Designing a Minibinder Against a Cohesin Domain-Containing Protein

The target is a bacterial cohesin domain-containing protein.

Target sequence: MIRLLLPLALLATQAPTIALSPAEGAKSVHTTELKITLPAFDITINSTGTSTFSKVTDAGFEVEEVISDVKVVAGGQELSPAVNPVKVTMGKDGTIKSMAGGVEGANQALTYILFRFVPTPAETGKTTTVELKGNGSDIPDQKVESTYIGPKKVDAGEGFEFKQKTTANELVVDTDYVVKADGTILEATTKFTGLPVPAAGGSADGTGTMKLKP

Starting binder sequence: MRRSSSRRGNDRTRRFFENFELFLLEILLKILRSSDKGGISDEDYKKIERIAERLERRYLRRKRRRQ

Here is the predicted structure of the unmutated complex.
């Protein structure tokens, strides 16, 4: 009698489903710190991003990000440049389809390559490789190697941890994510190497963090 | 035939890195235009100036290419 009941209880357990599934009109606020290392000096960028999600369909969604509280520290100088709102069109697979706004033609894609979560199966210790197409313009082709680690609690809440390595030509990005089931980033930590800067005689490397603001 | 395909791939990747160069150029120009050097050594200021000059030259070359 007891043996017949145990298999049924075990079948009720499922691995979590984690996707990029924002609700229409949803908003989230993140703080970001990015440190870029160059041969002559370092740049530190702190900012707050308020993202609003719209045009949500099976094919993807649109993000409008208003960037505020910008502080750039470089060469011992503090700068507070104005940044235009960023508009991004994304696929539910994490593909960046198009991007506009930000600092005119600059740094729009780097932040999203560093801190864009790619949904993959939540099977503990499983590594999944995904190839994401660029847009034939300012978004490169990308290869993402994603490993699900498991549930994790951070200050902003309980989520699911993924380690993702993104490669775009010489640029190599390693980002740890803790995300909600709907793909909202609770916390992320990134390290990148190999961002070519021929004018500086080499490559830029860097680190960064992104945290959901309550 | 083959030459055409190779050049197209490089152009797409190139724009991503060019956008970072523009961001960097903007930051460096703001440092160089500051009346207060903010504790930057003369040696580091010269390095920043050389890098900004090279970034600007690369930008102008790309702009002419798109004419």
């Amino acid at each position: 009698m007891i043996r017949l009941l145990l298999p049924l209880a075990l079948l009720a357990t499922q691995a979590p489903t984690i996707a990029l599934s924002p609700a229409e009109g949803a908003k989230s606020v993140h703080t970001t710190e990015l440190k870029i290392t160059l041969p002559a000096f370092d740049i530190t960028i702190n900012s707050t991003g308020t993202s609003t999600f719209s045009k949500v369909t099976d094919a993807g969604f649109e993000v409008e990000e208003v960037i505020s509280d910008v502080k750039v520290v470089a060469g011992g100088q503090e700068l507070s440049p104005a940044v235009n709102p960023v508009k991004v069109t994304m696929g539910k697979d994490g593909t960046i389809k198009s991007m506009a706004g930000g600092v005119e033609g600059a740094n729009q894609a780097l932040t999203y390559i560093l801190f864009r979560f790619v949904p993959t199966p939540a099977e503990t210790g499983k590594t999944t490789t995904v190839e994401l197409k660029g847009n034939g313009s300012d978004i490169p082709d990308q290869k993402v190697e994603s490993t699900y680690i498991g549930p994790k609690k951070v200050d902003a809440g309980e989520g699911f941890e993924f380690k993702q390595k993104t490669t775009a030509n010489e640029l190599v990005v390693d980002t740890d994510y803790v995300v909600k089931a709907d793909g909202t980033i609770l916390e992320a930590t990134t390290k990148f190497t190999g961002l070519p800067v021929p004018a500086a005689g080499g490559s830029a490397d860097g680190t960064g963090t992104m945290k959901l603001k309550p | 035939m083959r030459r055409s395909s190779s050049r197209r791939g490089n152009d797409r990747t190139r724009r991503f890195f060019e956008n970072f160069e523009l961001f960097l150029l903007e930051i460096l120009l703001k440092i160089l235009r500051s009346s207060d050097k903010g504790g930057i050594s003369d040696e580091d200021y010269k390095k920043i100036e050389r890098i900004a000059e090279r970034l600007e030259r690369r930008y102008l070359r790309r702009k002419r290419r798109r004419q």

Every structure and binding outcome here is computed, not measured, and may be wrong.

Round 1. Would a variant with phenylalanine 20 to tyrosine and isoleucine 31 to proline bind the target better or worse than the starting design, which is the current lead? Both residues are in the binder's first helix. Phe20 touches the target's Ile36, Leu110, Leu195 and Val197; Ile31 touches its Ala74.
Prediction: far worse than the lead, which stays as it is. The model finds no reliable arrangement, so no new contacts can be read. Proline tends to interrupt helices, which may contribute, but the two mutations can't be separated.

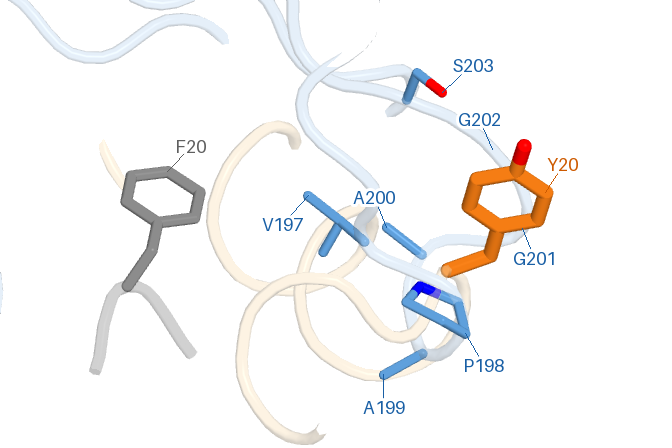
Phenylalanine 20 to tyrosine, laid onto the earlier design's pose near target Val197 to Ser203, with the old side chain gray, the new one orange and the target blue. The close-ups each come from a single predicted structure, whose polar contacts are dashed; some don't hold up in repeat predictions, and the text doesn't count them.

Round 2. Do phenylalanine 16 to leucine and isoleucine 40 to tyrosine together disrupt the binder's association with the target? Phe16, in helix 1, meets the target's Ala109, Leu110, Ile113, Pro140 and Leu171. Ile40, in the loop between the helices, meets Gly75 and Gln77.
Prediction: yes, binding is weakened, and neither mutation is kept. Leu16 loses Leu171 but keeps its other contacts. Tyr40 gains Phe41, Ala74 and a hydrogen bond to the backbone of Gly75, while losing Gln77. Leucine's smaller side chain may fill the space around Leu171 less well.

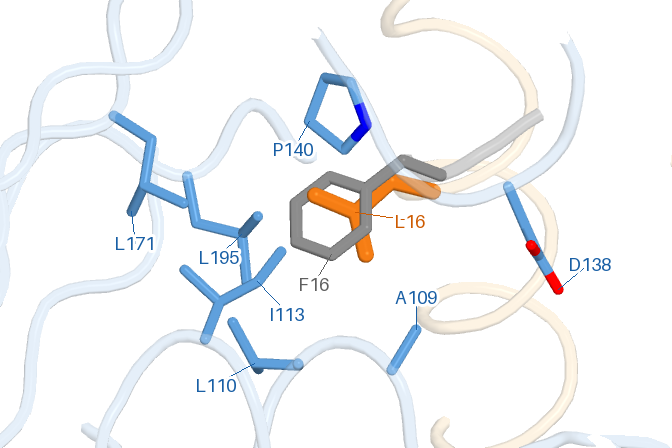
Phenylalanine 16 to leucine, with target residues including Leu110, Ile113, Pro140 and Leu171.

Round 3. How do phenylalanine 16 to methionine and isoleucine 27 to tyrosine look for binding? Phe16 has the contacts just described; Ile27, further along helix 1, rests against the target's Val72.
Prediction: poor, with a large loss of binding, so the lead is unchanged. No dependable pose emerges. Methionine lacks the aromatic ring and tyrosine brings a polar hydroxyl to a nonpolar neighbor; either could plausibly hurt.

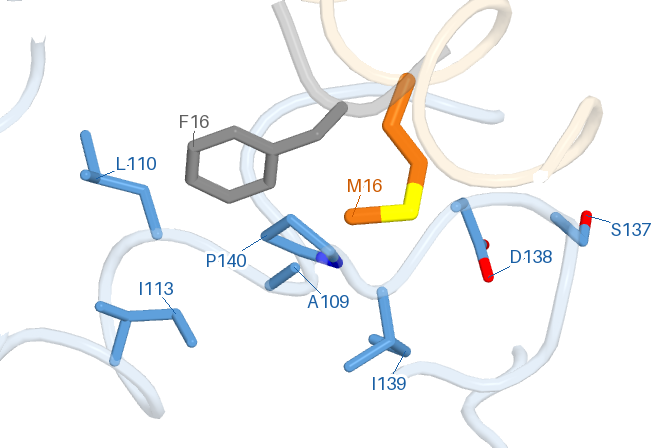
Phenylalanine 16 to methionine, laid onto the earlier design's pose, with target residues including Ala109, Leu110, Ile113 and Pro140.

Round 4. Would phenylalanine 17 to tyrosine with arginine 54 to isoleucine be better or worse than the current lead? Phe17, in helix 1, touches the target's Asn169, Leu195 and Pro196. Arg54, in helix 2, touches Ala199 and hydrogen-bonds to its backbone.
Prediction: neither; binding is about the same, and the lead stays. Tyr17 swaps Asn169 for a hydrogen bond to Glu170 and keeps Leu195 and Pro196. Ile54 still meets Ala199 but, being nonpolar, gives up the hydrogen bond. The gain and the loss may roughly cancel.

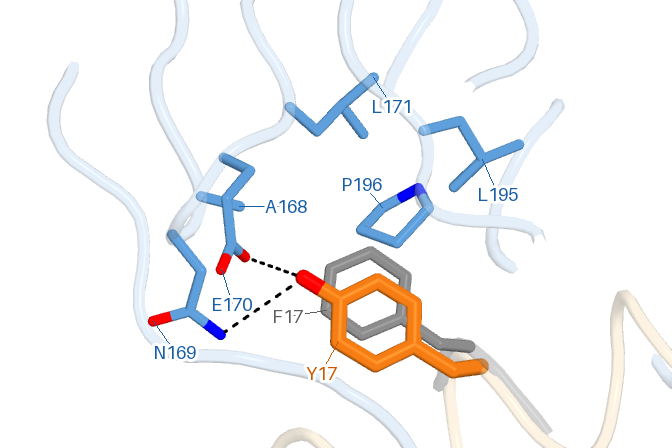
Phenylalanine 17 to tyrosine, with target residues including Asn169, Glu170, Leu195 and Pro196.

Round 5. Is association disrupted by isoleucine 27 to tyrosine and serine 34 to tyrosine? Ile27 rests against the target's Val72, and Ser34, in the loop, hydrogen-bonds to Gln77.
Prediction: yes, severely; neither mutation is carried forward. Tyr27 actually touches more of the target, namely Ile45, Val72 and Val103, while Tyr34 trades its hydrogen bond for contact with Leu79. The contacts alone don't explain so large a drop.

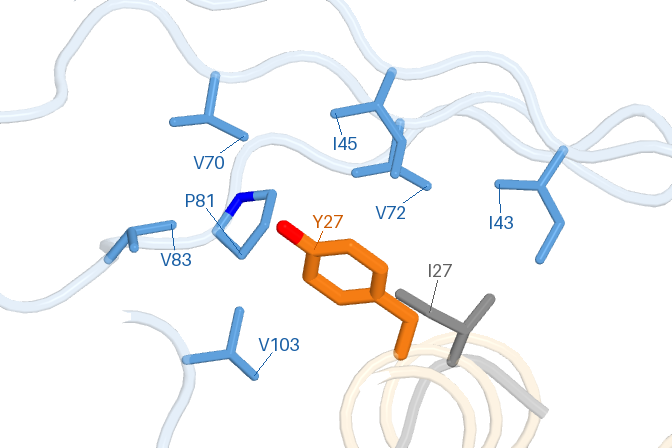
Isoleucine 27 to tyrosine, with target residues including Ile45, Val72 and Val103.

Round 6. How do asparagine 19 to isoleucine and aspartate 44 to tyrosine look for binding? Asn19, in helix 1, touches the target's Gly105 and Ala106. Asp44, in helix 2, has no steady contact.
Prediction: unfavorable; binding weakens, and the lead stands. Ile19 keeps Ala106 but exchanges Gly105 for Asp138, and Tyr44 only grazes Ala40. The binder's Asp36 also loses its backbone hydrogen bond to Gln77. A nonpolar side chain beside charged Asp138 may be a poor match.

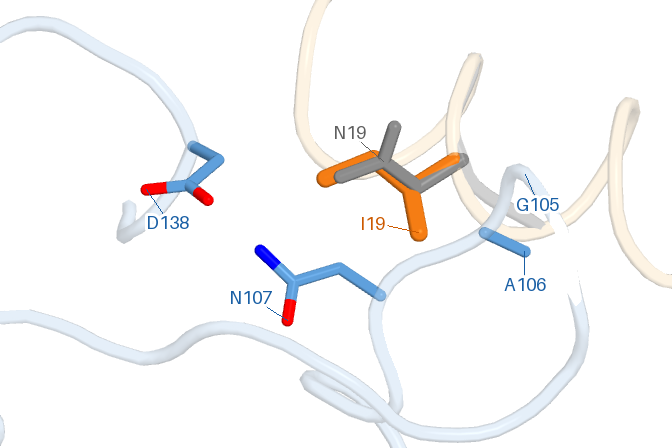
Asparagine 19 to isoleucine, with target Gly105, Ala106, Asn107 and Asp138.

Round 7. Would arginine 15 to tyrosine plus phenylalanine 20 to histidine do better or worse than the current lead? Arg15 hydrogen-bonds to the target's Ser137 and lies against Asp138; Phe20 sits among Ile36, Leu110, Leu195 and Val197.
Prediction: far worse, so both are dropped. No trustworthy pose is found. Histidine is more polar than phenylalanine and probably suits those nonpolar neighbors less, though losing arginine's positive charge near Asp138 could matter too.

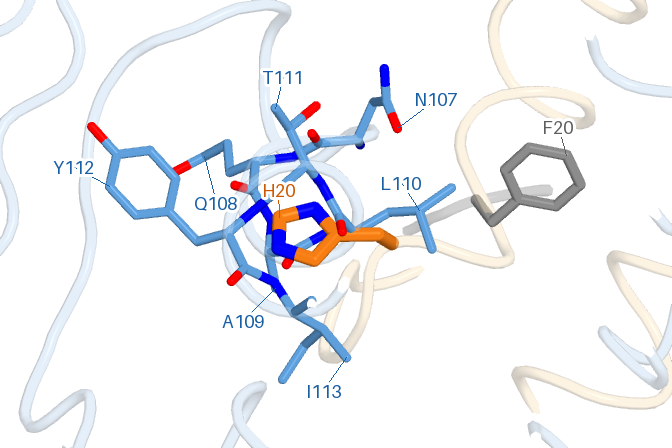
Phenylalanine 20 to histidine, laid onto the earlier design's pose, with target residues including Ala109, Leu110 and Ile113.

Round 8. Do phenylalanine 16 to tyrosine and lysine 47 to leucine disrupt association? Phe16 occupies the nonpolar site lined by the target's Ala109, Leu110, Ile113, Pro140 and Leu171. Lys47, in helix 2, touches only Ala40.
Prediction: yes, association is strongly disrupted and the lead is retained. The modelled pose is too uncertain to give contacts. Tyrosine's added hydroxyl may fit badly in nonpolar surroundings, but the pairing leaves this unproven.

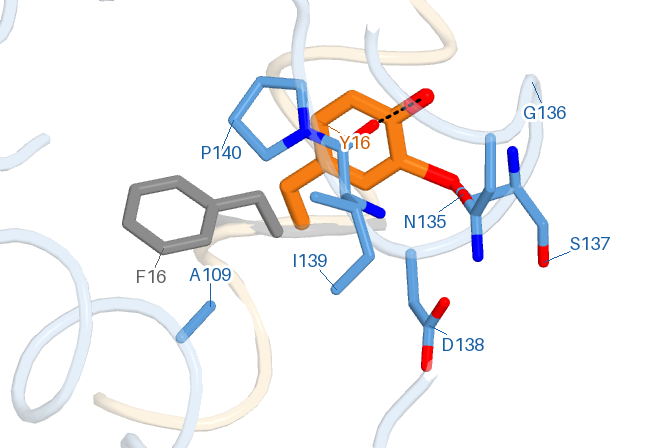
Phenylalanine 16 to tyrosine, with target residues including Ala109, Asp138 and Pro140.

Round 9. How does phenylalanine 17 to tyrosine look when joined by isoleucine 40 to valine? Phe17 touches the target's Asn169, Leu195 and Pro196; Ile40 touches Gly75 and Gln77.
Prediction: discouraging; binding is worse, and the lead remains. Tyr17 keeps only Leu195 and Pro196, without the Glu170 hydrogen bond seen in round 4. Val40 keeps Gln77 but loses Gly75, perhaps because valine is shorter.

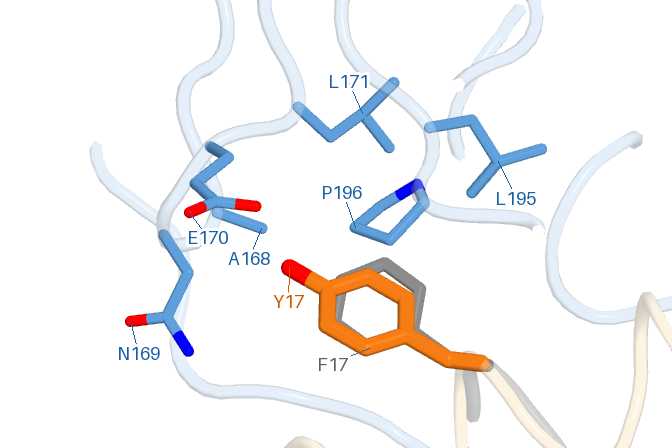
Phenylalanine 17 to tyrosine in this second pairing, with target residues including Asn169, Glu170, Leu195 and Pro196.

Round 10. Would phenylalanine 16 to leucine with phenylalanine 23 to asparagine be better or worse than the current lead? Phe16 holds its nonpolar site, and Phe23, also in helix 1, touches the target's Ile45, Ala106 and Asn107.
Prediction: far worse, and neither is adopted. The model no longer settles on a clear pose. Asparagine is smaller and polar, so it probably replaces phenylalanine poorly beside Ile45.

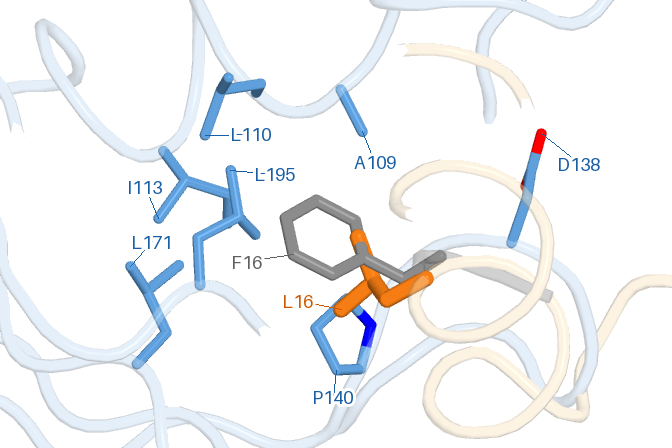
Phenylalanine 16 to leucine, laid onto the earlier design's pose, with target residues including Leu110, Ile113, Pro140 and Leu171.

Round 11. Is association disrupted when two neighbors change, phenylalanine 16 to tyrosine and phenylalanine 17 to methionine? Phe16 contacts the target's Ala109, Leu110, Ile113, Pro140 and Leu171; Phe17 contacts Asn169, Leu195 and Pro196.
Prediction: yes, by a wide margin; the lead is untouched. No confident contacts can be assigned. The pair alters polarity at one position and removes an aromatic ring at the next, and the result can't say which matters more.

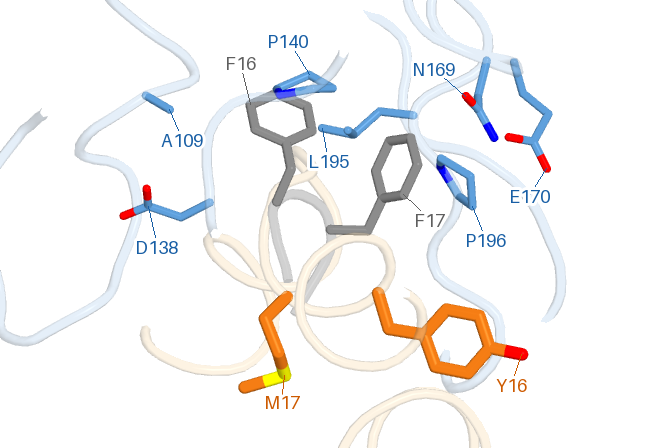
Phenylalanine 16 to tyrosine and phenylalanine 17 to methionine, laid onto the earlier design's pose, with target residues including Ala109, Pro140, Asn169 and Pro196.

Round 12. How do serine 5 to leucine and isoleucine 51 to valine look for binding? Ser5 lies in the loop before helix 1 and has no steady contact. Ile51, in helix 2, touches the target's Ala200.
Prediction: promising; binding improves, and both mutations enter the new lead. Leu5 still makes no steady contact. Val51 keeps Ala200 and adds Phe41, while the binder's Ile31 gains Gln77 and Leu79. A compact nonpolar residue appears to suit position 51, though the gain belongs to the pair.

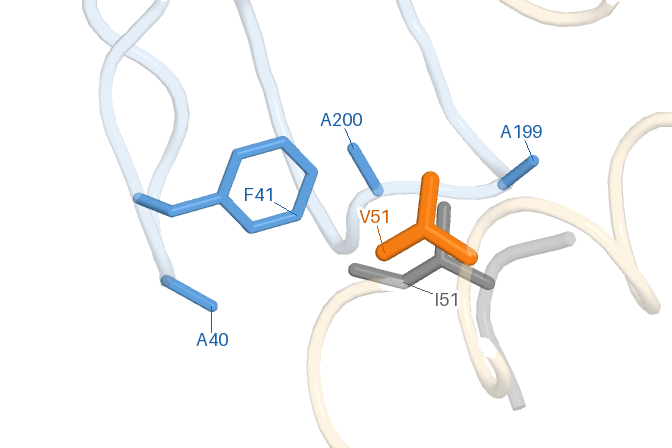
Isoleucine 51 to valine, with target Ala40, Phe41, Ala199 and Ala200.

Round 13. Would phenylalanine 16 to methionine and leucine 24 to tyrosine improve on this new lead or fall short of it? Phe16 fills its usual nonpolar site; Leu24, in helix 1, touches the target's Leu38.
Prediction: far worse than the lead, which is kept. No reliable pose results. Tyrosine is larger and more polar than leucine, which may not suit the contact with Leu38, but the change at 16 is an equally possible cause.

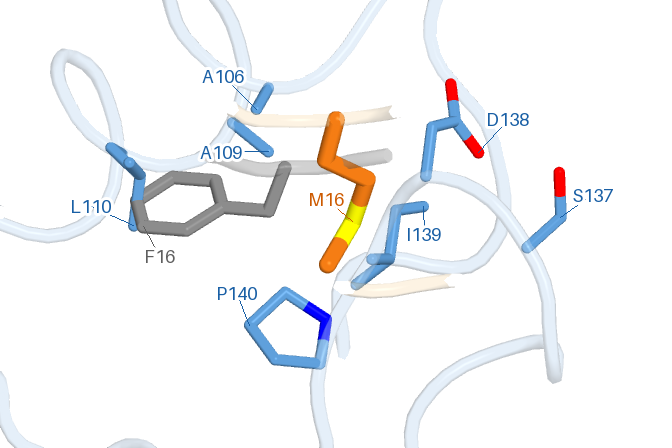
Phenylalanine 16 to methionine, with target residues including Ala109, Leu110 and Pro140.

Round 14. Do phenylalanine 17 to tryptophan and valine 51 to glutamate disrupt association? Phe17 touches the target's Asn169, Leu195 and Pro196, and Val51 touches Phe41 and Ala200.
Prediction: yes, heavily, so neither is carried forward. The pose becomes unreliable. Glutamate puts a negative charge against nonpolar neighbors, a likely problem, although tryptophan's extra bulk may also contribute.

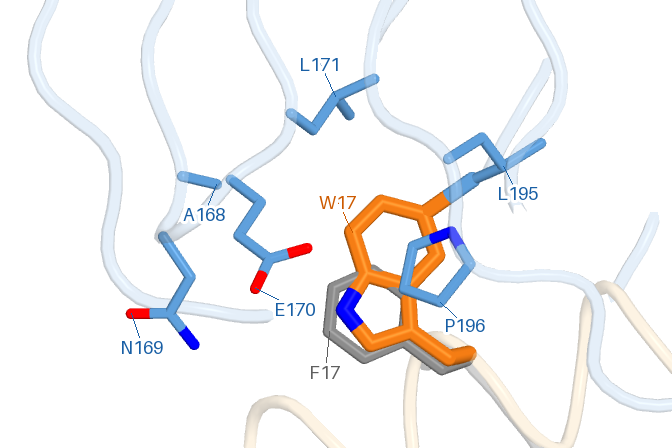
Phenylalanine 17 to tryptophan, with target residues including Asn169, Leu171, Leu195 and Pro196.

Round 15. How do arginine 12 to alanine and phenylalanine 17 to leucine look for binding? In the current lead, Arg12, early in helix 1, forms a salt bridge with the target's Asp141. Phe17 touches Asn169, Leu195 and Pro196.
Prediction: encouraging; binding improves, and both mutations join the lead. Ala12 now touches Gly136 and Ser137, and Leu17 makes only light contact with Leu195 and Pro196. A salt bridge and some contact area are lost, so the contacts don't explain the gain.

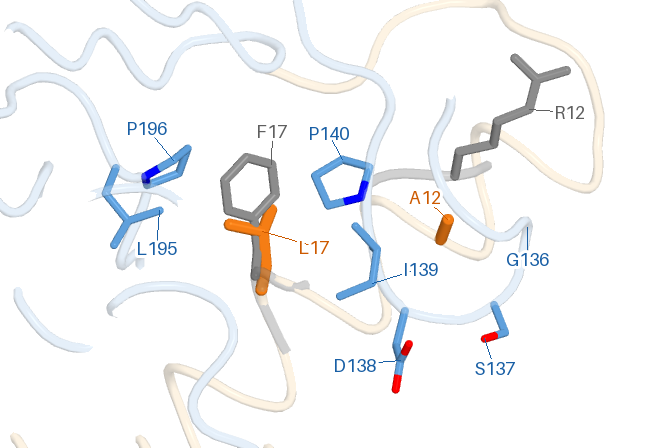
Arginine 12 to alanine and phenylalanine 17 to leucine, with target residues including Gly136, Ser137, Leu195 and Pro196.

Round 16. Would leucine 17 back to phenylalanine, with glutamate 26 to lysine, be better or worse than the current lead? Leu17 lightly touches the target's Leu195 and Pro196. Glu26, in helix 1, touches Val103 and lies near Glu104, which has the same charge.
Prediction: far worse, and the lead stays. Phe17 regains Asn169, Leu195 and Pro196 and adds Leu171, while Lys26 lightly meets Glu104 and Gly105. Yet the whole pose shifts, and Thr13 loses its hydrogen bond to Asn169. Local charge matching evidently doesn't outweigh whatever the shift costs.

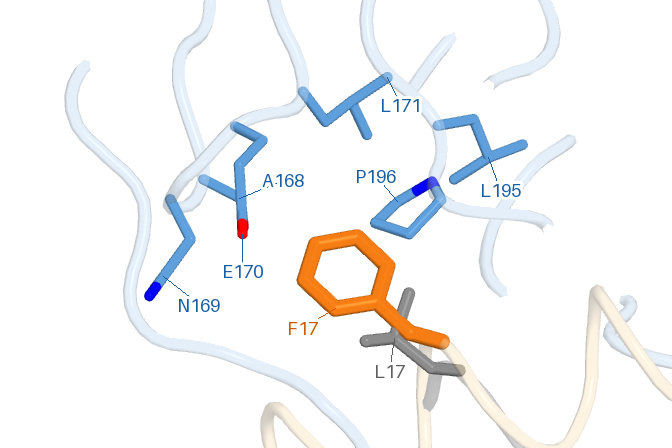
Leucine 17 to phenylalanine, with target residues including Asn169, Leu171, Leu195 and Pro196.

Round 17. Is association disrupted by arginine 7 to lysine and isoleucine 31 to alanine? Arg7, in helix 1, has no steady contact; Ile31 touches the target's Ala74, Gln77 and Leu79.
Prediction: no, binding is about the same, and the lead is not replaced. Lys7 still makes no steady contact. Ala31 keeps Gln77 and Leu79 but loses Ala74, as its smaller size might suggest. The modest trimming seems tolerated.

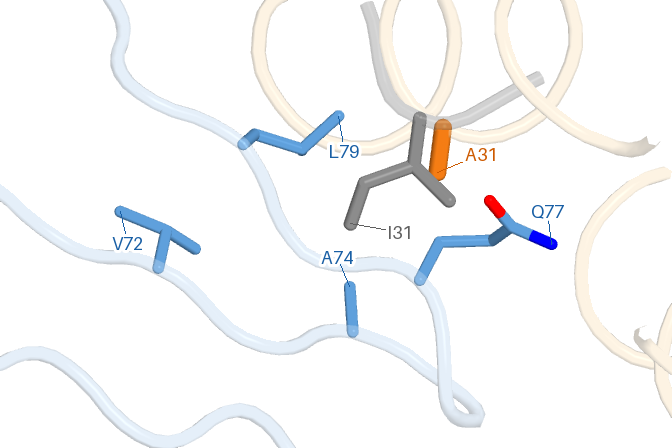
Isoleucine 31 to alanine, with target Val72, Ala74, Gln77 and Leu79.

The overall best is the round 15 design, which carries serine 5 to leucine, arginine 12 to alanine, phenylalanine 17 to leucine and isoleucine 51 to valine. It is predicted to bind far better than the starting design.

Final binder sequence: MRRSLSRRGNDATRRFLENFELFLLEILLKILRSSDKGGISDEDYKKIERVAERLERRYLRRKRRRQ

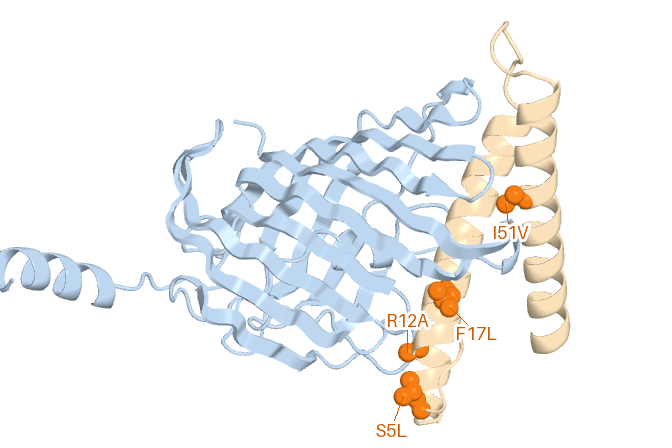
The whole final complex, target pale blue and binder pale orange, with the side chains that differ from the start as orange spheres.

What does this target want from a binder? The predictions favor a first helix with a nonpolar face. Phe16 is its clearest anchor, set among the target's Ala109, Leu110, Ile113, Pro140, Leu171 and Leu195: every tested swap to leucine, methionine or tyrosine comes with weaker predicted binding, though always beside a second mutation. Phe20 and Phe23 also look best left aromatic and nonpolar, and Ile27 is best not made tyrosine, with the same caution about pairs.

Position 17 is subtler. Leucine appears in the best design despite its light contact, tyrosine gives mixed results, and methionine, tryptophan and a return to phenylalanine all appear in losing pairs. More contact doesn't guarantee better predicted binding.

On helix 2, position 51 favors a small nonpolar residue facing Phe41 and Ala200; a charge there is best avoided. In the loop, Ile40 is worth keeping, since both replacements coincide with losses. Position 31 seems to accept alanine, but proline is a risk within the helix. Near the target's Asp138, the predictions favor keeping Arg15 and avoiding isoleucine at position 19, again without proof that either change alone causes the loss.